# Substitutions in an antibody Fv modelled against a DsrE family protein

The target was a DsrE family protein from Verrucomicrobiaceae.

Target sequence: MQRSVIITRNGMGEGDPKLSLILLEKYLTSSLENDDIKDVYAFYNSGVKAPLENKNIYLLLEQVQSKGAEIYFCGTCLEFYGLAQDVNIGKIACMNDIRTVINNSRADFL

Starting Fv, numbered sequentially along each chain (H: marks heavy, L: light, and target residues have no prefix): VH: EVQLVESGGGLVQPGGSLRLSCEASEIEKKPRSMNWVRQAPGKGLEWVSIINYLDPTKYADSVKGRFTISRDNSKNTMYLQMNSLRAEDTAVYYCARRHANEPFAFWGQGTLVTVSS VL: QSVLTQPPSVSAAPGQKVTISCSGSSSNIGAFSVSWYQQLPGTAPKLLIYDSSKRASGIPDRFSGSKSGTSATLGITGLQTGDEADYYCGTFDVSTRRTVFGGGTKLTVL

Here is the predicted structure of the unmutated complex.
């Protein structure tokens, strides 16, 4: 069964924005260090900002992709935040693609 | 309010080189993507290149391998190094960028590049 | 050849209305919002419409935009001689991850 990670906000968890980004950075670092990379990483809502406005998270996500993961960014969300031109890894996805990932995988929501 | 000013245009022979500059008058807390867009005489707009804060850069196929976009954030300045220039590169070159969710909200005045024997 | 197709020219008398079309595909206008730019003779382009239908700051309400399917339309009512300009549509193409423009439409006010 396909496994996925869904990043729905600018960081990991609700709370202090700076801490939320630190936690996402640590989550990805720990995943890489333990060779625990999921099949799909999908970003929507303010989640698209995390790797596209934060260099450390972007670099970690490059490593995740190099390990064979697919990375999706919500097109509607990218347009809302004006970040579509900043996408240089992964794919721009429609909501049907994201819904399909969620419905057909064991999804971890961060 | 952001103002963009291009410079470095001029007359150059085919095969020559030029470096264009685009200086921004205002500082944003987080740099956004900056673009070059060109317009040949009597023709429409053609997107040329983009640089974002988080590398990598992108280029139109017509200039790939010949043009290099870069920037110096300490000077709020973007550059376009144009090598191996051809007659079809003759155009007014604009720098442009978005403001919030408004794409290409800011444009410079343009700088003319003429490639002619 | 332009990715987005516009009529080369349109004309109407002062006080009249005109529409300018922009035709694209599912990977550009069908996927992302459309912007419109006015270029007066000898000047840089100026943003008129963004998000397909929203006016940029300082743009009078006689300028309007809409989008349906893979096509977009700029509407101009109460035409003035100062509206003589070239008009360009633009959007983002998700398949190439690049900005694309229409070929431009010359508006003549007779």

All structures and binding changes here were predicted by computation rather than measured.

1. Substituting N to L at position H:35 and F to Y at position L:92 was predicted to weaken binding greatly. In the starting design, the first baseline, H:N35 grazed Q85, while L:F92 packed against A84, Q85 and I92. Leucine removed a polar amide and tyrosine added a hydroxyl to a packing ring, but the mutant could not be placed reliably, leaving the cause open.

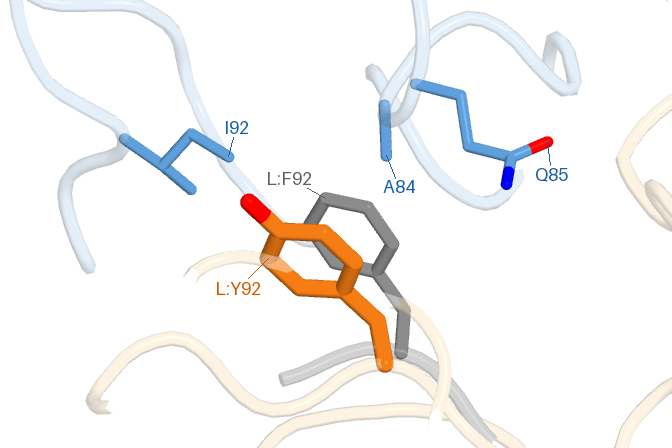
F to Y at position L:92, overlaid on the baseline pose near A84, Q85 and I92, with the old side chain gray, the new orange and target residues blue. The close-ups each come from a single predicted structure, whose polar contacts are dashed; the text goes by what most predictions agree on, which may be fewer bonds.

2. Consider N to Q at position H:35 with D to L at position H:55, which tended to worsen predicted binding sharply. H:N35 had only brushed Q85, and H:D55 had only brushed Y58 and N88. The mutant's pose was uncertain, and such faint contacts did not explain so large a loss.

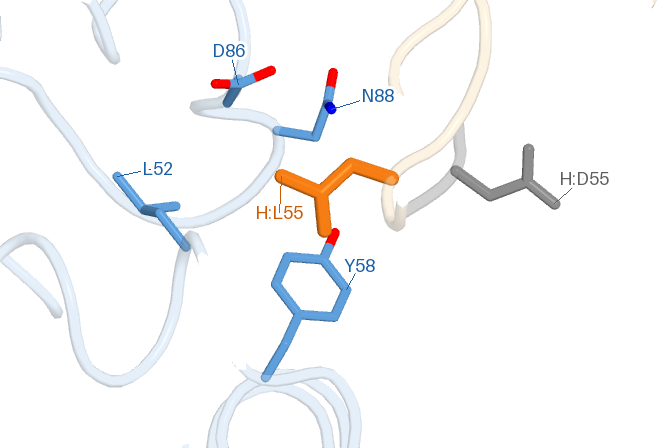
D to L at position H:55, with L52, Y58, D86 and N88.

3. Carrying F to Y at position L:32 and R to Y at position L:97, the binder formed a weaker modelled interaction than the baseline did. L:F32 had rested on G75, E79 and A84, and L:R97 had hydrogen-bonded to the G90 backbone. No dependable pose emerged, but a rigid ring may have replaced the flexible arginine poorly.

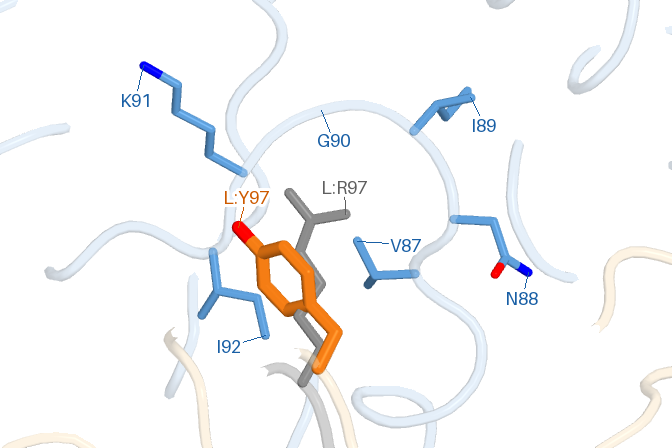
R to Y at position L:97, beside the target stretch from V87 to I92.

4. The mutant with K to L at position H:58, F to E at position L:32 and S to K at position L:33 was predicted to grip the target far less tightly. H:K58 had hydrogen-bonded to the backbone of Q85 and V87, which a leucine side chain cannot do. L:F32 had packed against E79, where glutamate risked repulsion, and L:S33 had made two hydrogen bonds to it. Without a trustworthy pose, these remained possible explanations.

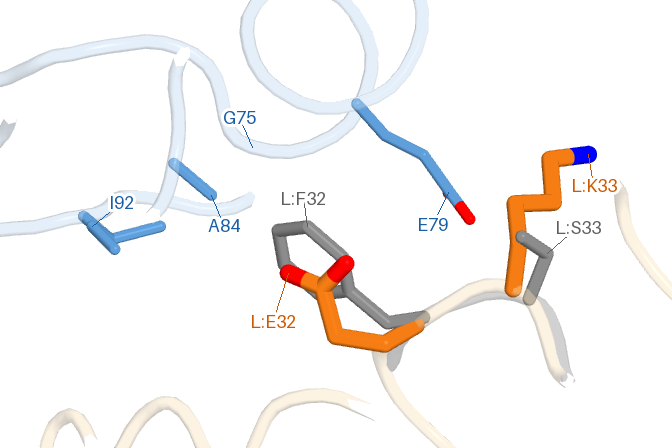
F to E at position L:32 and S to K at position L:33, overlaid on the baseline pose near G75, E79, A84 and I92.

5. Substituting N to Y at position H:52 and R to N at position L:97 greatly weakened computed binding. H:N52 had lain against D86, and L:R97 had reached the G90 backbone. Tyrosine may have been too bulky or asparagine too short, though the model settled on no convincing arrangement.

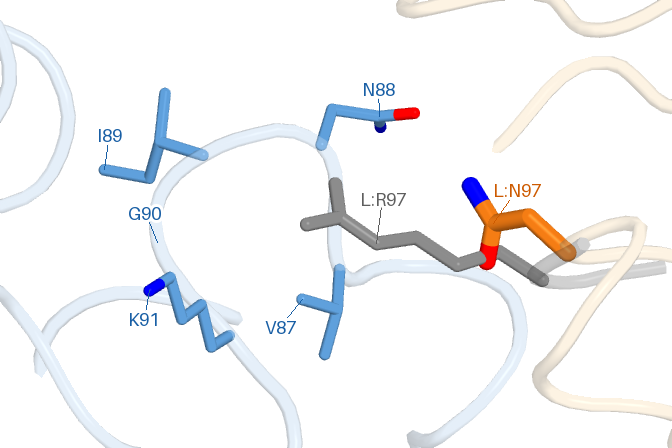
R to N at position L:97, overlaid on the baseline pose beside V87 through K91.

6. Pairing N to H at position H:52 with L to P at position H:54 tended to make predicted binding much worse. Beside the contact of H:N52 with D86, H:L54 had covered L52, E53, N54 and K55. Proline offers less reach and constrains the backbone, so it may have disturbed this part of CDR-H2, but the pose was too uncertain to tell.

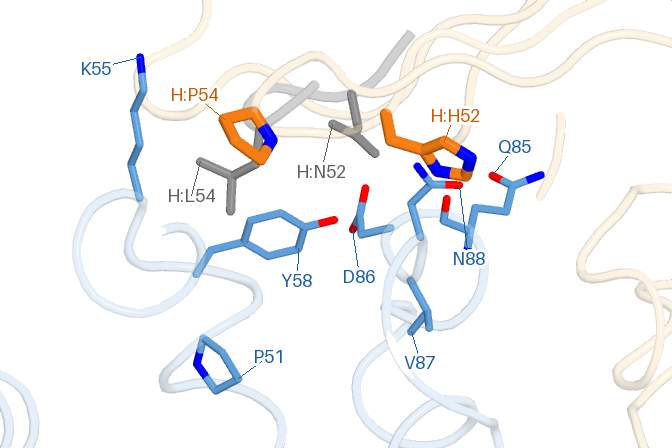
L to P at position H:54 and N to H at position H:52, with P51, K55, Y58 and Q85 through N88.

7. With L to F at position H:54 and R to V at position H:98, the binder formed a stronger predicted interaction than the baseline did. H:F54 packed on L52, E53 and K55 and extended to Y58, which H:P56 now also contacted. H:V98 only skimmed G82 and Q85, giving up the arginine's hydrogen bond to the G82 backbone, and H:R32 lost its salt bridge to E53. Broader aromatic packing plausibly outweighed these losses. This mutant became the baseline.

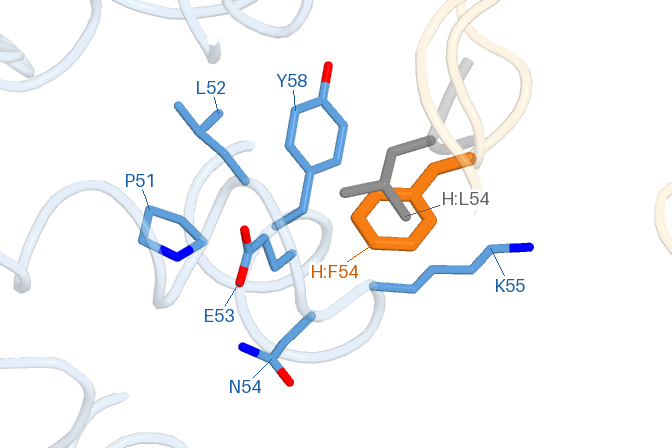
L to F at position H:54, with P51 through K55 and Y58.

8. The form bearing N to R at position H:35 and N to I at position H:52 held the target far less tightly in the model. In the new baseline, H:N35 hydrogen-bonded to Q85 and H:N52 lightly touched D86. The mutant lacked a credible pose; a long cation or a branched hydrocarbon may have fitted badly where small amides had sat.

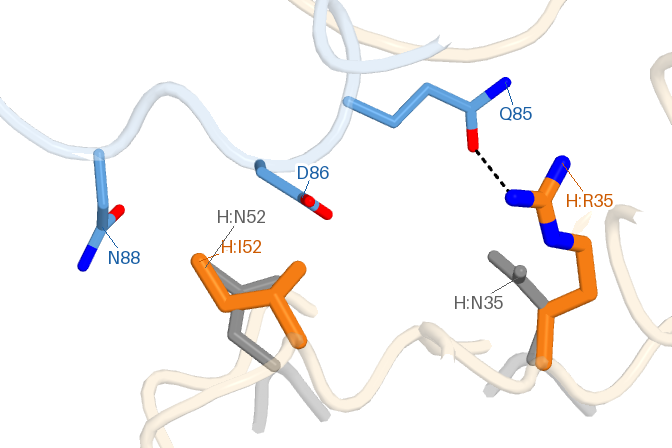
N to I at position H:52 and N to R at position H:35, with Q85, D86 and N88.

9. Substituting K to E at position H:30, Y to R at position H:53 and F to M at position L:32 was predicted to strengthen binding greatly. Position H:30 made no lasting contact before or after. H:Y53 had made none either, but H:R53 packed on E53 and formed a salt bridge with D86. L:M32 kept the phenylalanine's contact with E79 but not those with A84 and I92. Elsewhere, L:R97 gained a hydrogen bond to the I89 backbone, while those from H:R32 to the Y81 backbone and L:T99 to Q85 disappeared. The new charge pair was the likeliest benefit, though it was not tested alone. All three substitutions entered the baseline.

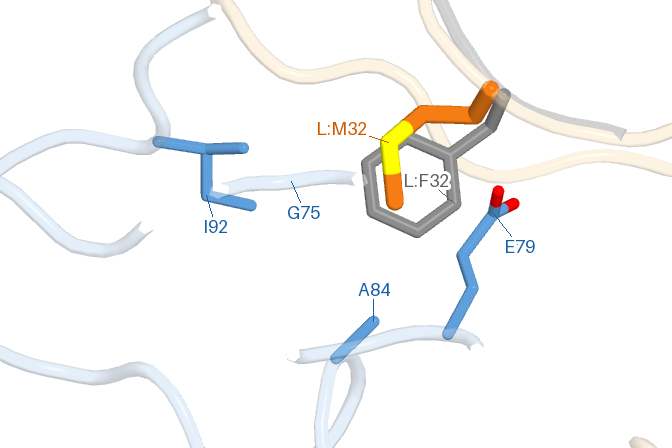
F to M at position L:32, with G75, E79, A84 and I92.

10. Consider N to H at position H:35, P to Y at position H:56 and R to H at position L:97, which together tended to worsen modelled binding. H:H35 preserved the hydrogen bond to Q85, and H:Y56 kept the packing on Y58 and N88 while adding a hydrogen bond to E62. However, L:H97 only skirted the stretch where arginine had bonded to the backbone of N88, I89 and G90. That loss probably outweighed the additions.

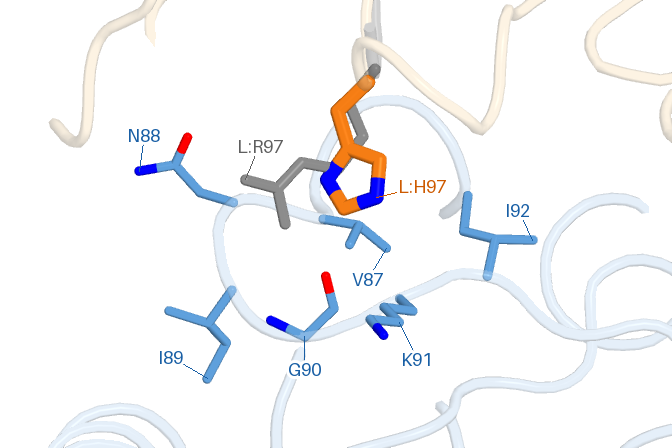
R to H at position L:97, with V87 through I92.

11. Carrying F to Q at position H:54 and M to Y at position L:32, the binder had a much weaker predicted interaction than the baseline. H:Q54 hydrogen-bonded to the L52 backbone, but its packing shrank to K55 and Y58. L:Y32 added A84 to the E79 contact. L:T99 regained its bond to Q85, while H:R32 and L:R97 lost theirs to the backbone of G82 and I89, respectively. The result suggested that polar bonds could not replace broad hydrophobic cover at H:54.

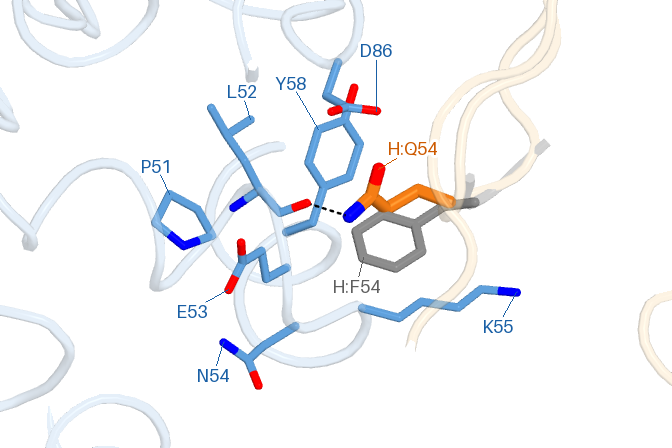
F to Q at position H:54, with P51 through K55, Y58 and D86.

12. The mutant with S to Q at position H:33 and N to Y at position H:52 was expected to grip less tightly. H:Q33 bonded to Q85 where serine had bonded to D86, and H:Y52 traded a hydrogen bond to N88 for packing on D86, V87 and N88. H:R32 gained a salt bridge to D86, but H:N35 and H:I50 lost their hold on Q85, and H:K58 its bond to the V87 backbone. The larger side chains seemed to have displaced their neighbours.

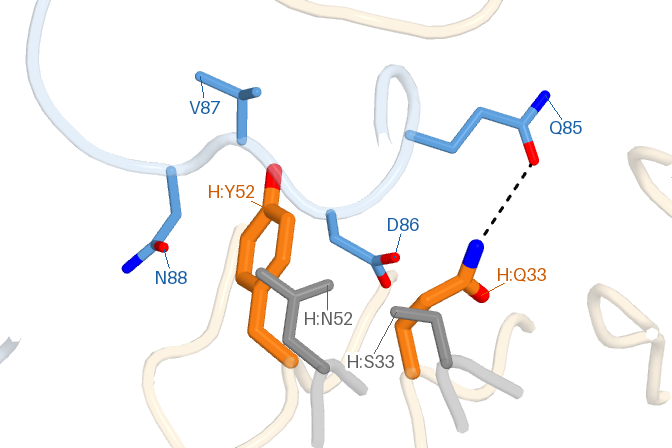
N to Y at position H:52 and S to Q at position H:33, with Q85 through N88.

13. Substituting F to D at position H:104 and S to D at position L:33 severely weakened predicted binding. Position H:104 lost its faint contact with Q85. L:D33 kept the backbone hydrogen bond to E79 but replaced the serine's side-chain bond with a close approach of like charges, a probable penalty. L:D51 no longer sat near E79, and H:R32 lost its bond to the G82 backbone.

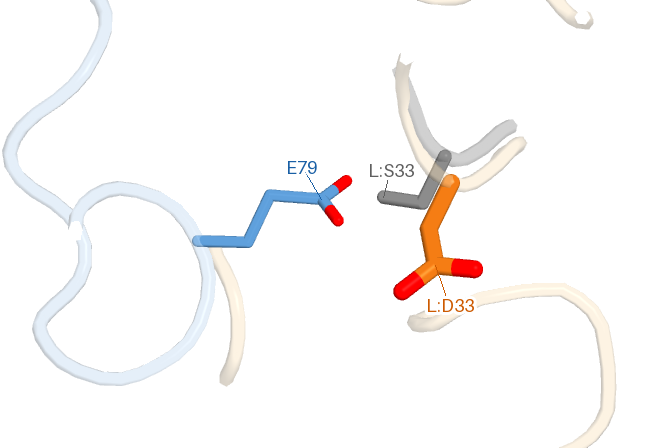
S to D at position L:33, with E79.

14. Combining F to G at position H:54 with M to R at position L:32 tended to worsen computed binding drastically. Glycine removed the ring that had covered L52 through K55 and Y58. Arginine might have paired with E79, on which methionine had packed, but no reliable pose was found. The loss was consistent with a need for hydrophobic bulk at H:54.

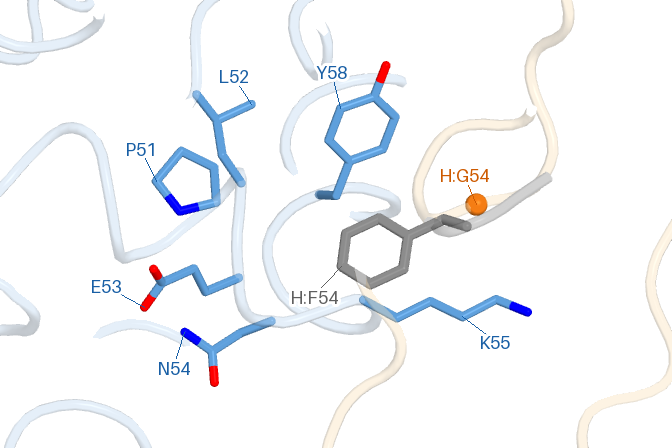
F to G at position H:54, with P51 through K55 and Y58.

15. With F to W at position H:104 and T to S at position L:99, the modelled interaction fell below that of the baseline. Both original residues had grazed Q85; L:S99 now hydrogen-bonded to it, whereas H:W104 made no persistent target contact. H:R32 lost its bond to the G82 backbone and L:R97 its bond to the I89 backbone, so the cost may have been indirect.

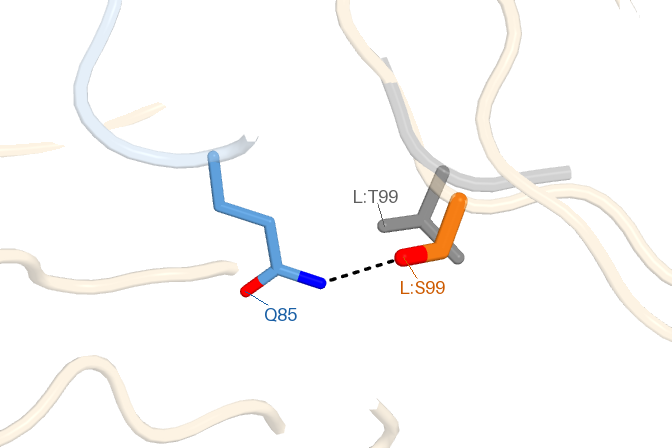
T to S at position L:99, with Q85.

16. The form with N to D at position H:52 and T to V at position L:99 was predicted to hold the target less tightly. H:D52 retained the hydrogen bond to N88 but brought a negative charge close to D86. L:V99 packed more fully on Q85 and H:R32 gained a salt bridge to D86, while L:R97 lost its bond to the I89 backbone. Repulsion from D86 was a plausible cause.

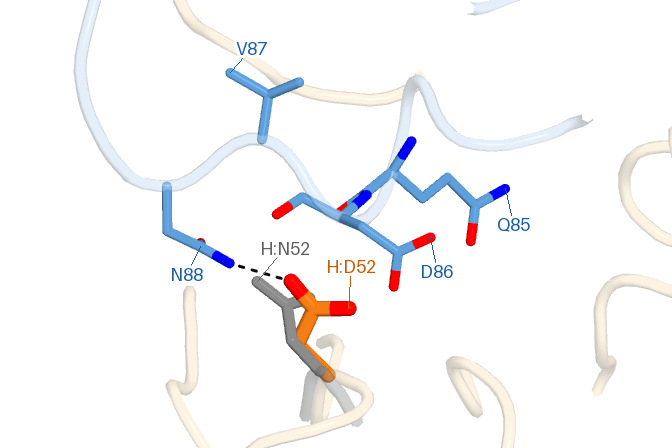
N to D at position H:52, with Q85 through N88.

17. Substituting D to G at position H:55 and R to K at position L:97 strengthened predicted binding. Neither residue at H:55 contacted the target consistently. L:K97 kept the hydrogen bond to the G90 backbone, gave up those to N88 and I89, and packed on V87, while H:R53 stopped packing on E53. These contacts did not clearly explain the gain, though glycine may have eased the loop or removed an unhelpful charge. Both substitutions were kept.

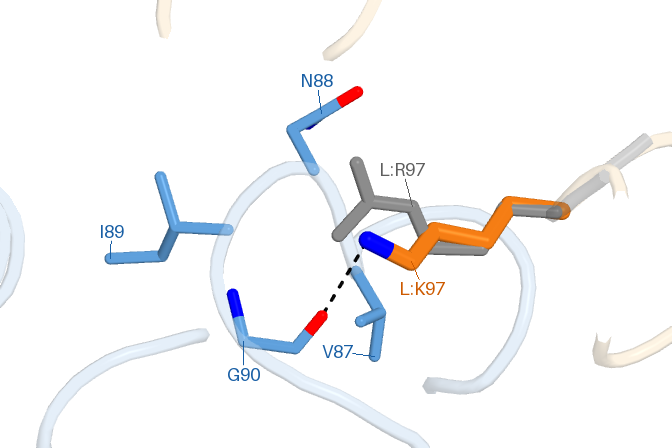
R to K at position L:97, with V87 through G90.

Mutant 17, which also carried the substitutions of mutants 7 and 9, was the best overall, with a confidently modelled interface and far stronger predicted binding than the starting design.

Final sequence: VH: EVQLVESGGGLVQPGGSLRLSCEASEIEKEPRSMNWVRQAPGKGLEWVSIINRFGPTKYADSVKGRFTISRDNSKNTMYLQMNSLRAEDTAVYYCARVHANEPFAFWGQGTLVTVSS VL: QSVLTQPPSVSAAPGQKVTISCSGSSSNIGAMSVSWYQQLPGTAPKLLIYDSSKRASGIPDRFSGSKSGTSATLGITGLQTGDEADYYCGTFDVSTKRTVFGGGTKLTVL

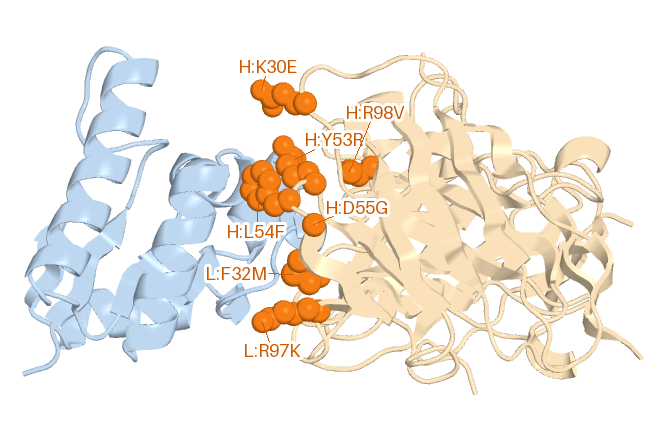
The whole final complex, with the target pale blue, the binder pale orange and side chains that differ from the start as orange spheres.

Because substitutions always came in groups, preferences at single positions remained inferences. The predictions favored a large hydrophobic side chain at H:54, best phenylalanine, over L52 through K55 and Y58, with H:P56 alongside. Around Q85 and D86 they favored small polar residues at H:33, H:35 and H:52, packing from H:I50, and arginine at H:53 to pair with D86. Long, flexible cations at H:58 and L:97 suited the backbone of V87 and G90. L:F92 and L:V94 supplied hydrophobic cover for I92, while L:M32 packed on E79 and L:S33 hydrogen-bonded to it.

The predictions disfavored new acidic residues beside E79 or D86, larger side chains at H:33, H:35 and H:52, glycine, proline or glutamine at H:54, and short or aromatic residues at L:97. Added contacts often failed to improve modelled binding when existing ones were lost with them.